The target is an mRNA interferase from bacteria.

Target sequence: MKRGDVYWINFDPPRGRRPTVVIQNDIGNEVSGTIIVAIITTALRGKSYPTDVVLPDGILPQKNSRVLAGTIITIKKEDLGDYETSLPPDIMEQIDSALRVSLALDD

Starting antibody Fv, VH then VL, each chain numbered sequentially as shown: VH: EVQLVESGGGLVQPGGSLRLSCSASGFTFDNYKMHWVRQVPGKGLVWISFTNSDEDTIAYADSVRGRFIISRDNAKNTLYLEMNNLRGEDTAVYYCARLDPRDNDWGQGTLVTVSS VL: DIQLTQSPDSLAVSLGERATINCKSSQSLRLPGSKYSLLNWYQQRPGQPPRLLIHWASERSSGVPDRFSGSGFGTDFTLTITSLQAEDVAIYYCQQDLRGRWTFGQGTKLEIK

The two are predicted to dock like this:
């Protein structure tokens, strides 16, 4: 697995089954028993945050997906479900920018 | 090293059945969609089917829908293709594959010949 | 379904020269808001399974030499092979995977002149 890969994870209710994007660096992805991911959702909750990244239609089976750079979770490698796809570099650049804002990096 | 090894091809009469297997190693099989792609000798590649790891998302090309059944056994790292009511047009080399942007791997293929 | 049409069907190119293969899609393969399109290029040498060369229209896959490059956007795509070598004799396929459908072009045979 590599940074930018999208995996499905079965979370405990009420979150349930969600796609997630790997945001951990690839050294950690290789050697660690844990992986850091950001949640992907289609849920419209009436609020949108500046750190949300809208994914283009066609890259995931679902339309209207967005990456939640404010919802970062550490999980065990064995809890990863299906690999879905990998995000192209320019989309990952948007996610990187959103993560910097979310985590107050560089400012 | 990733390896995909197809087996079960052979000669079969029209209307017959055949079951192909694909043994996988070198990656976490349970995490990946798996595909069958075929190639009529001297012709181009044609996608046939895929299944996700849980077998809850499956698709078929129209030419094989209702006749072919894709399945997998994650405990054995094995992908299957059950082919029923075979026709001459099903004569091809059948490849097992991963078709993802960073994880793209093909077996050597197994030949299925449908002939009287 | 999305149809992919390659041109030419075959070509012969001298060693060390440049080969160009085109692929046209019946529908746009672009990812809106991205510079990438969901088009891939494969090489199939005689008697071998296909090998992925290019993904997302322009990204070289791991282990693929720099002389292979992909370009194009939306519906029109090009595979370019510079400094052609004997080992590049193969059939080349474009392939799309937009919306959970996998479609291949008819193939382009490359020979040494």
């Amino acid at each position: 697995m590599k940074r930018g890969d999208v995996y499905w994870i079965n979370f405990d209710p009420p979150r349930g089954r969600r796609p997630t994007v790997v945001i951990q660096n690839d050294i950690g992805n290789e050697v660690s028993g844990t992986i850091i991911v950001a949640i992907i959702t289609t849920a419209l909750r009436g609020k949108s945050y500046p750190t949300d990244v809208v994914l283009p239609d066609g890259i995931l089976p679902q339309k209207n997906s967005r990456v939640l750079a404010g919802t970062i979770i550490t999980i065990k490698k064995e809890d990863l479900g299906d690999y879905e796809t990998s995000l192209p570099p320019d989309i990952m650049e948007q996610i990187d920018s959103a993560l910097r804002v979310s985590l107050a990096l560089d400012d | 090293e990733v390896q995909l090894v197809e087996s079960g091809g052979g000669l079969v009469q029209p209307g017959g059945s055949l079951r192909l297997s694909c043994s996988a190693s070198g990656f976490t099989f349970d995490n990946y969609k798996m595909h069958w792609v075929r190639q009529v000798p001297g012709k181009g590649l044609v996608w046939i089917s895929f299944t996700n790891s849980d077998e809850d998302t499956i698709a078929y090309a129209d030419s094989v829908r209702g006749r072919f059944i894709i399945s997998r056994d994650n405990a054995k790292n094995t992908l299957y293709l059950e082919m029923n009511n075979l026709r001459g047009e099903d004569t091809a080399v059948y490849y097992c594959a991963r078709l993802d942007p960073r994880d793209n791997d093909w077996g050597q293929g197994t030949l299925v010949t449908v002939s009287s | 379904d999305i149809q992919l049409t390659q041109s030419p069907d075959s070509l012969a190119v001298s060693l060390g020269e440049r080969a160009t293969i085109n692929c046209k899609s019946s529908q746009s393969l672009r990812l809106p808001g991205s510079k990438y399109s969901l088009l891939n290029w494969y090489q199939q040498r005689p008697g071998q399974p296909p090998r992925l060369l290019i993904h997302w229209a322009s990204e070289r896959s791991s282990g693929v030499p720099d002389r292979f490059s992909g370009s194009g956007f939306g519906t029109d795509f090009t595979l370019t092979i510079t400094s052609l070598q004997a080992e590049d004799v193969a059939i080349y396929y474009c392939q799309q995977d937009l919306r959970g459908r996998w479609t291949f072009g008819q193939g382009t045979k490359l020979e040494i002149k």

Both the structures and the verdicts on binding below were computed from modelled complexes; nothing was measured.

The first trial paired H:arginine 102 to glycine with L:leucine 31 to lysine. H:Arg102, in CDR-H3, formed a salt bridge with target Asp5, hydrogen-bonded to the backbone of target Arg3 and packed against target Ser86. L:Leu31, in CDR-L1, rested on target Pro56 and Ile59. In the double variant, recognition of the target was predicted to be far poorer, and the starting design remained the current lead. Neither new residue could be placed reliably against the target. Glycine has no charge to offer Asp5, which may account for part of the loss.

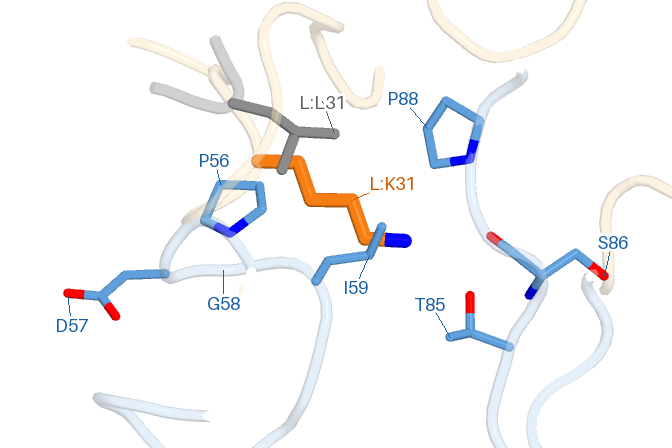
L:leucine 31 to lysine, laid onto the earlier design's pose, near target Pro56, Ile59 and Pro88; old side chain gray, new one orange, target residues blue. Here and below, any dashes link polar atoms that lie close in one sampled model; only those that persist from model to model count as bonds in the text.

The second trial joined two replacements in CDR-L1, L:tyrosine 36 to lysine and L:leucine 38 to tyrosine. L:Tyr36 packed against target Pro88, Pro89 and Asp90, while L:Leu38 made only slight contact with target Gly58. With both in place, the predicted association of this binder with the target seemed to deteriorate sharply, and the lead was kept. The model gave no dependable position for either new side chain. Lysine lacks the aromatic ring that tyrosine had set against the two prolines, a plausible source of the trouble.

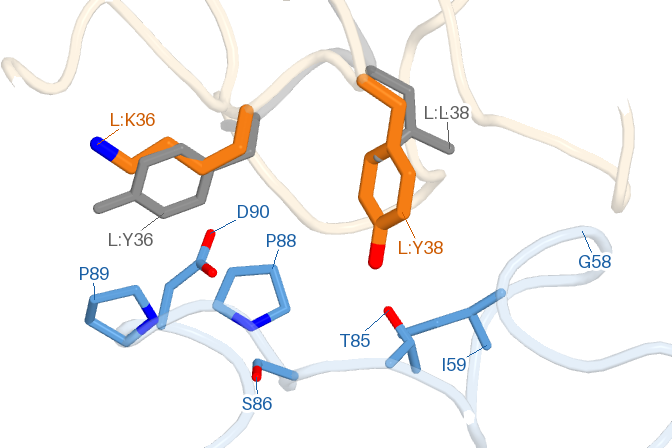
L:tyrosine 36 to lysine and L:leucine 38 to tyrosine, with target Gly58, Pro88, Pro89 and Asp90.

The third trial combined L:serine 34 to glycine, in CDR-L1, with L:tryptophan 56 to tyrosine, in CDR-L2. L:Ser34 hydrogen-bonded to target Asp90. L:Trp56 covered target Ser86, Leu87, Pro88 and Pro89. What this pair did, basically, was reduce predicted binding, by a large margin, so neither replacement was carried forward. No trustworthy contacts emerged for the new residues. Glycine has no side chain with which to hydrogen-bond to Asp90, and this may have contributed.

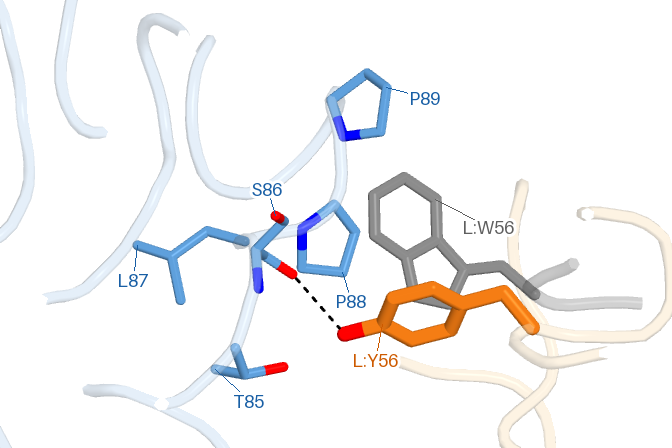
L:tryptophan 56 to tyrosine, with target Ser86, Leu87, Pro88 and Pro89.

The fourth trial set H:lysine 33 to histidine, in CDR-H1, beside L:arginine 99 to asparagine, in CDR-L3. The side chain of H:Lys33 hydrogen-bonded to the backbone of target Glu84; L:Arg99 only grazed target Gly58. In this variant, recognition of the target was predicted to be poorer, and the lead stood. The new contacts could not be read with confidence. Both replacements tend to remove positive charge, which may matter beside an acidic residue such as Glu84.

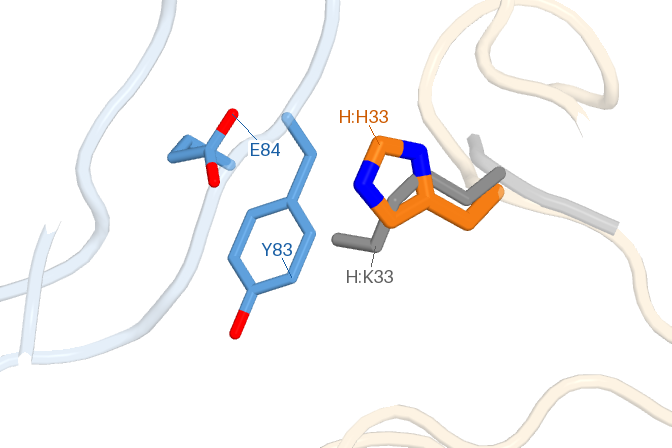
H:lysine 33 to histidine, laid onto the earlier design's pose, with target Tyr83 and Glu84.

The fifth trial brought together H:asparagine 31 to lysine, in CDR-H1, and H:aspartate 54 to serine, in CDR-H2. H:Asn31 paired backbone to backbone with target Tyr83. H:Asp54 sat close to target Asp82, negative charge facing negative charge. With these replacements, the predicted association of the binder with the target seemed to improve greatly, and both passed into a new current lead. H:Lys31 kept the backbone pairing and added a side-chain hydrogen bond to the backbone of target Leu80, while H:Ser54 stayed only lightly in touch with Asp82. The added bond and the relief of like charges may each have helped; this trial could not separate them.

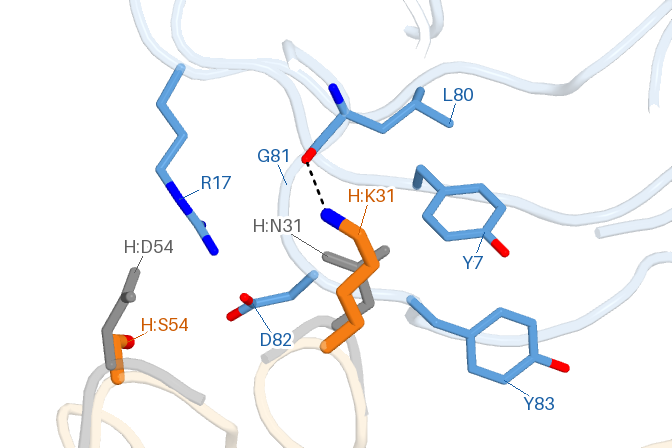
H:asparagine 31 to lysine and H:aspartate 54 to serine, with target Leu80, Asp82 and Tyr83.

The sixth trial changed two neighbours in CDR-H2, H:serine 53 to threonine and H:serine 54 to aspartate. H:Ser53 hydrogen-bonded to target Asp82, which H:Ser54 touched only lightly. What the pair did, basically, was reduce predicted binding, and the lead was unchanged. H:Thr53 retained the hydrogen bond and also packed against Asp82, but H:Asp54 had no lasting contact, and L:Leu98 lost its packing on target Gly58. That distant loss may have weighed more than the small gain at position 53.

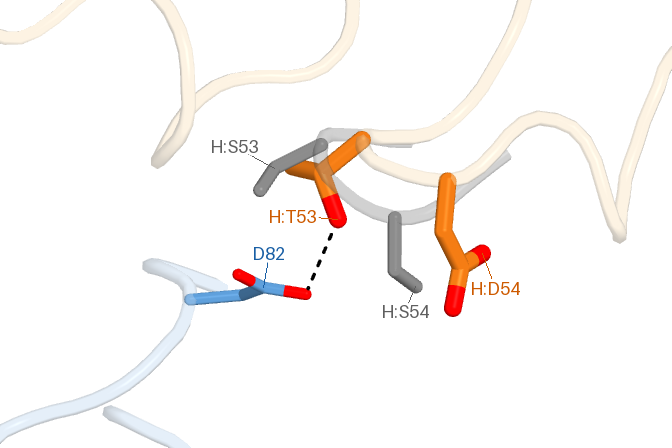
H:serine 53 to threonine and H:serine 54 to aspartate, with target Asp82.

The seventh trial again placed aspartate at H:54, through H:serine 54 to aspartate, this time with H:aspartate 100 to asparagine in CDR-H3. H:Ser54 lay lightly against target Asp82, and H:Asp100 packed on target Tyr83. In this variant, recognition of the target was predicted to be essentially intact; with no gain to show, the lead was retained. H:Asn100 packed on Tyr83 as before, and H:Asp54 restored the like-charge contact with Asp82. H:Lys33 gained a salt bridge with target Glu84, while H:Arg102 lost its packing on target Ser86. These changes may have roughly cancelled.

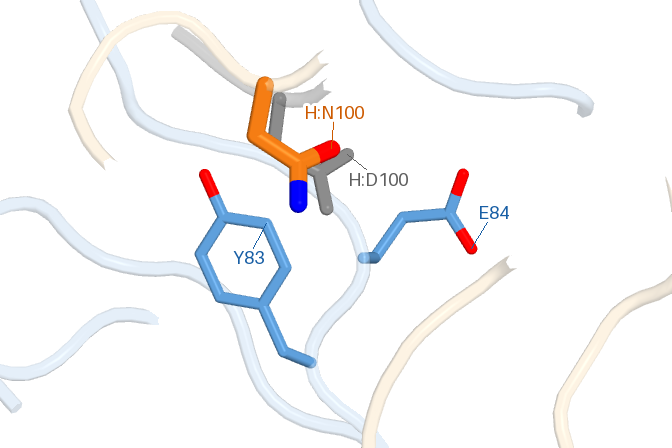
H:aspartate 100 to asparagine, with target Tyr83 and Glu84.

The eighth trial matched H:tyrosine 32 to isoleucine, in CDR-H1, with L:leucine 31 to lysine. H:Tyr32 packed on target Tyr83, and L:Leu31 on target Pro56 and Ile59. With the two together, the predicted association of the binder with the target seemed to deteriorate badly, and both were dropped. H:Ile32 still packed on Tyr83, but L:Lys31 kept only Ile59. H:Ser54 gained a hydrogen bond to target Asp82, and H:Arg102 lost its packing on target Ser86. A charged lysine probably suits the nonpolar surface of Pro56 and Ile59 less well than leucine does.

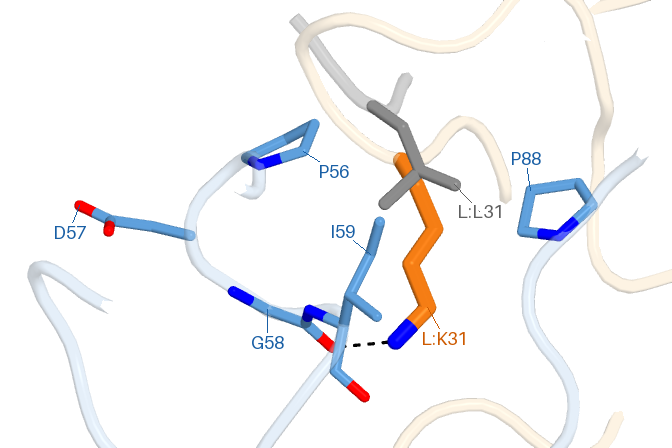
L:leucine 31 to lysine, with target Pro56, Ile59 and Pro88.

The ninth trial put H:serine 54 to aspartate together with L:glycine 33 to asparagine, in CDR-L1. H:Ser54 was in slight contact with target Asp82, as was L:Gly33 with target Gln94. What this combination did, basically, was reduce predicted binding, leaving the lead in place. H:Asp54 again brought like charges together, and L:Asn33 touched Gln94 no more firmly than glycine had. L:Pro32 gained packing on target Pro56, but L:Leu98 lost its hold on target Gly58. The contacts do not settle the cause, since aspartate at H:54 had been tolerated in the seventh trial.

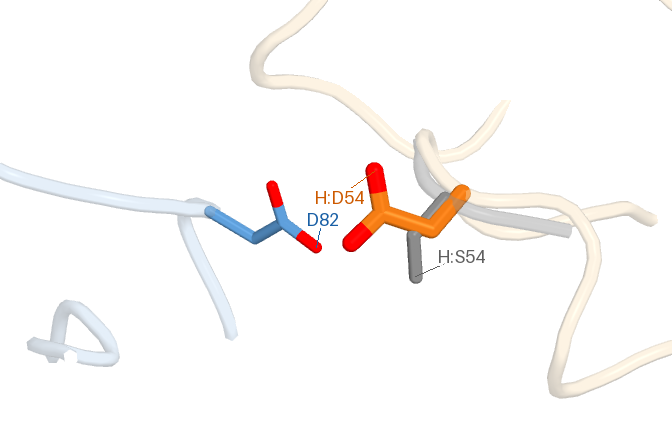
H:serine 54 to aspartate, with target Asp82.

The tenth trial joined H:lysine 33 to arginine and L:serine 34 to valine. The side chain of H:Lys33 hydrogen-bonded to the backbone of target Glu84, and L:Ser34 hydrogen-bonded to target Asp90. In this variant, recognition of the target was predicted to be far poorer, and the lead held its place. Neither replacement settled into a pose that could be relied on. Valine's side chain cannot hydrogen-bond to Asp90, which may explain some of the damage.

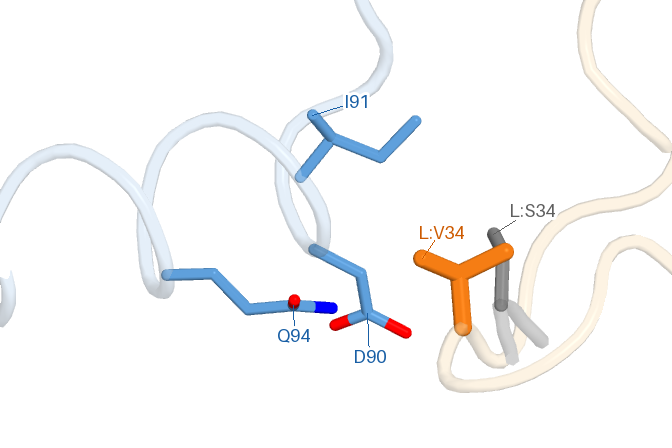
L:serine 34 to valine, with target Asp90, Ile91 and Gln94.

The eleventh trial returned H:lysine 31 to asparagine and added H:glutamate 55 to glycine, in CDR-H2. H:Lys31 hydrogen-bonded through its side chain to the backbone of target Leu80 and paired backbone to backbone with target Tyr83; H:Glu55 had no lasting contact. With both replacements, the predicted association of the binder with the target seemed to deteriorate greatly, so lysine and glutamate stayed. H:Asn31 kept the Tyr83 pairing but not the bond to Leu80, and H:Gly55 touched nothing steadily. H:Ser53 gained packing on target Asp82, while L:Leu98 lost target Gly58. The missing lysine bond is a likely contributor.

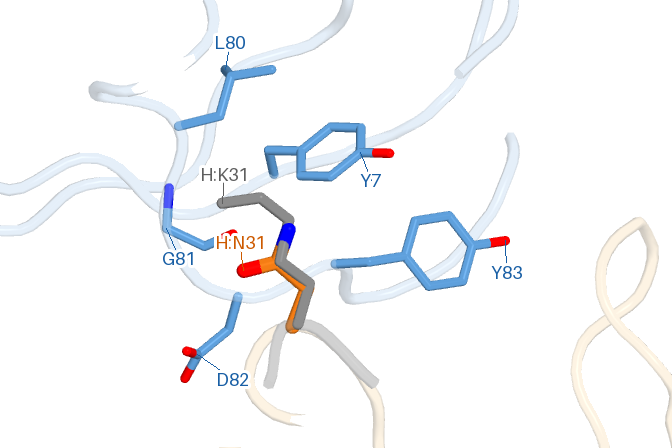
H:lysine 31 to asparagine, with target Leu80, Asp82 and Tyr83.

The twelfth trial exchanged L:proline 32 to valine, in CDR-L1, and L:leucine 98 to isoleucine, in CDR-L3. L:Pro32 skimmed target Pro56 and Asp57, and L:Leu98 packed on target Gly58. What the pair did, basically, was boost predicted binding, and both replacements entered a new current lead. L:Val32 was still only near Pro56, and L:Ile98 still packed on Gly58. Around them, L:Gly33 gained a backbone hydrogen bond to target Gln94, L:Ser34 packed on target Ile91, and L:Arg99 paired backbone to backbone with Gly58. The benefit may therefore have come through neighbouring residues.

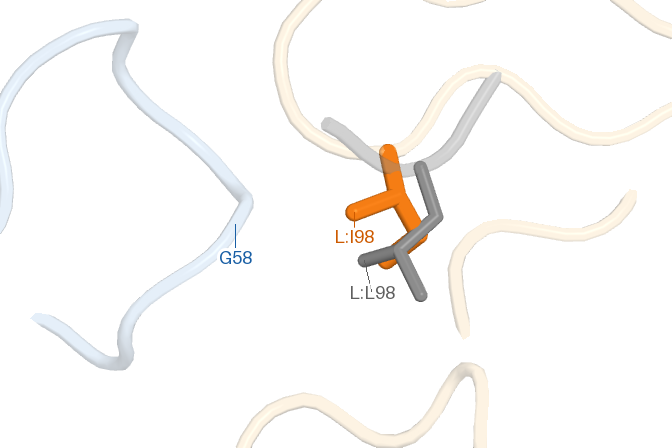
L:leucine 98 to isoleucine, with target Gly58.

The thirteenth trial made two adjacent replacements in CDR-L1, L:arginine 30 to glutamine and L:leucine 31 to tyrosine. L:Arg30 had no steady partner, and L:Leu31 packed on target Pro56 and Ile59. In this variant, recognition of the target was predicted to be far poorer, and the lead was left alone. L:Tyr31 actually touched more, adding target Pro88, and H:Lys33 gained a salt bridge with target Glu84. But H:Arg102 lost target Ser86, L:Gly33 lost its bond to target Gln94, and L:Arg99 lost its backbone pairing with target Gly58. The bulkier tyrosine may have disturbed its surroundings.

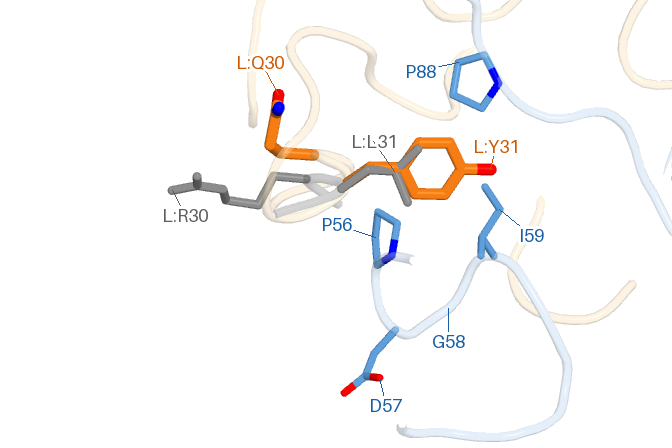
L:arginine 30 to glutamine and L:leucine 31 to tyrosine, with target Pro56, Ile59 and Pro88.

The fourteenth trial paired L:arginine 30 to valine with L:lysine 35 to isoleucine, also in CDR-L1. L:Arg30 made no steady contact; L:Lys35 hydrogen-bonded to target Asp90 through its backbone. With these replacements, the predicted association of the binder with the target seemed to deteriorate, and neither was adopted. L:Ile35 kept that backbone bond, and L:Val30 remained without a partner. H:Lys33 gained a salt bridge with target Glu84 and H:Pro101 packed on target Tyr83 and Thr85, but H:Arg102 lost target Ser86 and L:Gly33 lost target Gln94. Removing two positive charges near acidic Asp90 may have been unfavourable.

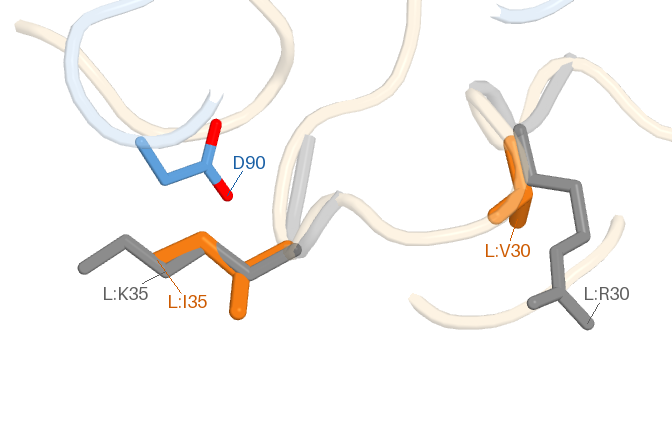
L:arginine 30 to valine and L:lysine 35 to isoleucine, with target Asp90.

The fifteenth trial coupled H:serine 53 to glycine with L:isoleucine 98 to tryptophan. H:Ser53 hydrogen-bonded to target Asp82, and L:Ile98 packed on target Gly58. What this pair did, basically, was boost predicted binding, and both replacements were carried into the lead. H:Gly53 now made only slight contact with Asp82, but H:Asn52 hydrogen-bonded to it, and H:Ser54 did so through both backbone and side chain. L:Trp98 packed on target Asp57 as well as Gly58. Its larger aromatic surface may have helped, though the two replacements were not tested apart.

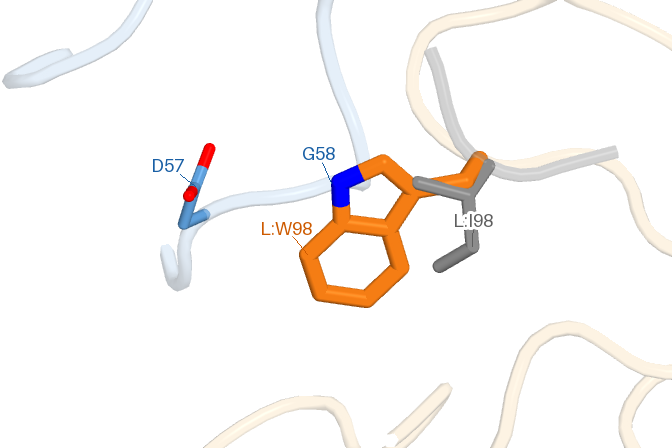
L:isoleucine 98 to tryptophan, with target Asp57 and Gly58.

That last lead was the overall best, predicted to bind far better than the starting design. It carries lysine at H:31, glycine at H:53, serine at H:54, valine at L:32 and tryptophan at L:98.

Final design, VH then VL: VH: EVQLVESGGGLVQPGGSLRLSCSASGFTFDKYKMHWVRQVPGKGLVWISFTNGSEDTIAYADSVRGRFIISRDNAKNTLYLEMNNLRGEDTAVYYCARLDPRDNDWGQGTLVTVSS VL: DIQLTQSPDSLAVSLGERATINCKSSQSLRLVGSKYSLLNWYQQRPGQPPRLLIHWASERSSGVPDRFSGSGFGTDFTLTITSLQAEDVAIYYCQQDWRGRWTFGQGTKLEIK

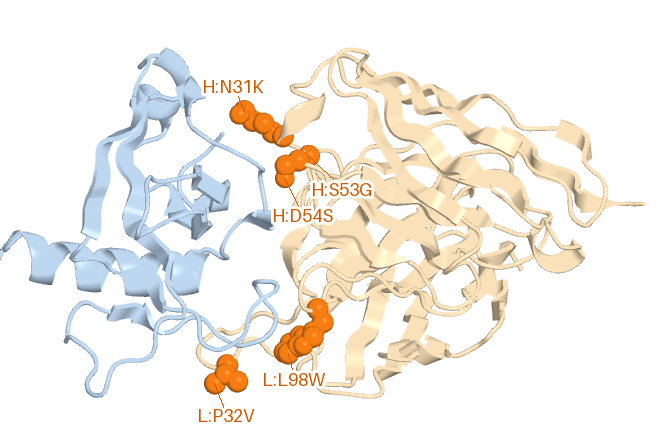
The whole final complex, target pale blue and binder pale orange, with the side chains that differ from the start shown as orange spheres.

For this target, the predictions favor a heavy chain that answers acidic residues with positive charge or neutral hydrogen-bonding groups. Lysine at H:31 reaches the backbone of Leu80; it arrived in a winning pair, and its removal came in a losing one. Lysine at H:33 faces Glu84, and neither histidine nor arginine replaced it successfully, though each had a partner. Arginine at H:102 pairs with Asp5. Near Asp82, small neutral residues at H:53 and H:54 look suitable. Aspartate at H:54 is best avoided, with some doubt, since it was tolerated once.

The light chain needs nonpolar and aromatic cover. Leucine at L:31 suits Pro56 and Ile59 better than lysine or tyrosine appeared to, while tyrosine at L:36 and tryptophan at L:56 cover the stretch around Pro88 and Pro89. Serine at L:34 answers Asp90, where glycine and valine both featured in losing pairs. A broad aromatic residue at L:98 seems to suit Asp57 and Gly58. Because every trial changed two residues at once, these are leanings about single positions, not proofs. Extra contacts alone are a poor guide: tyrosine at L:31 touched more of the target, yet its variant was predicted to bind far less well.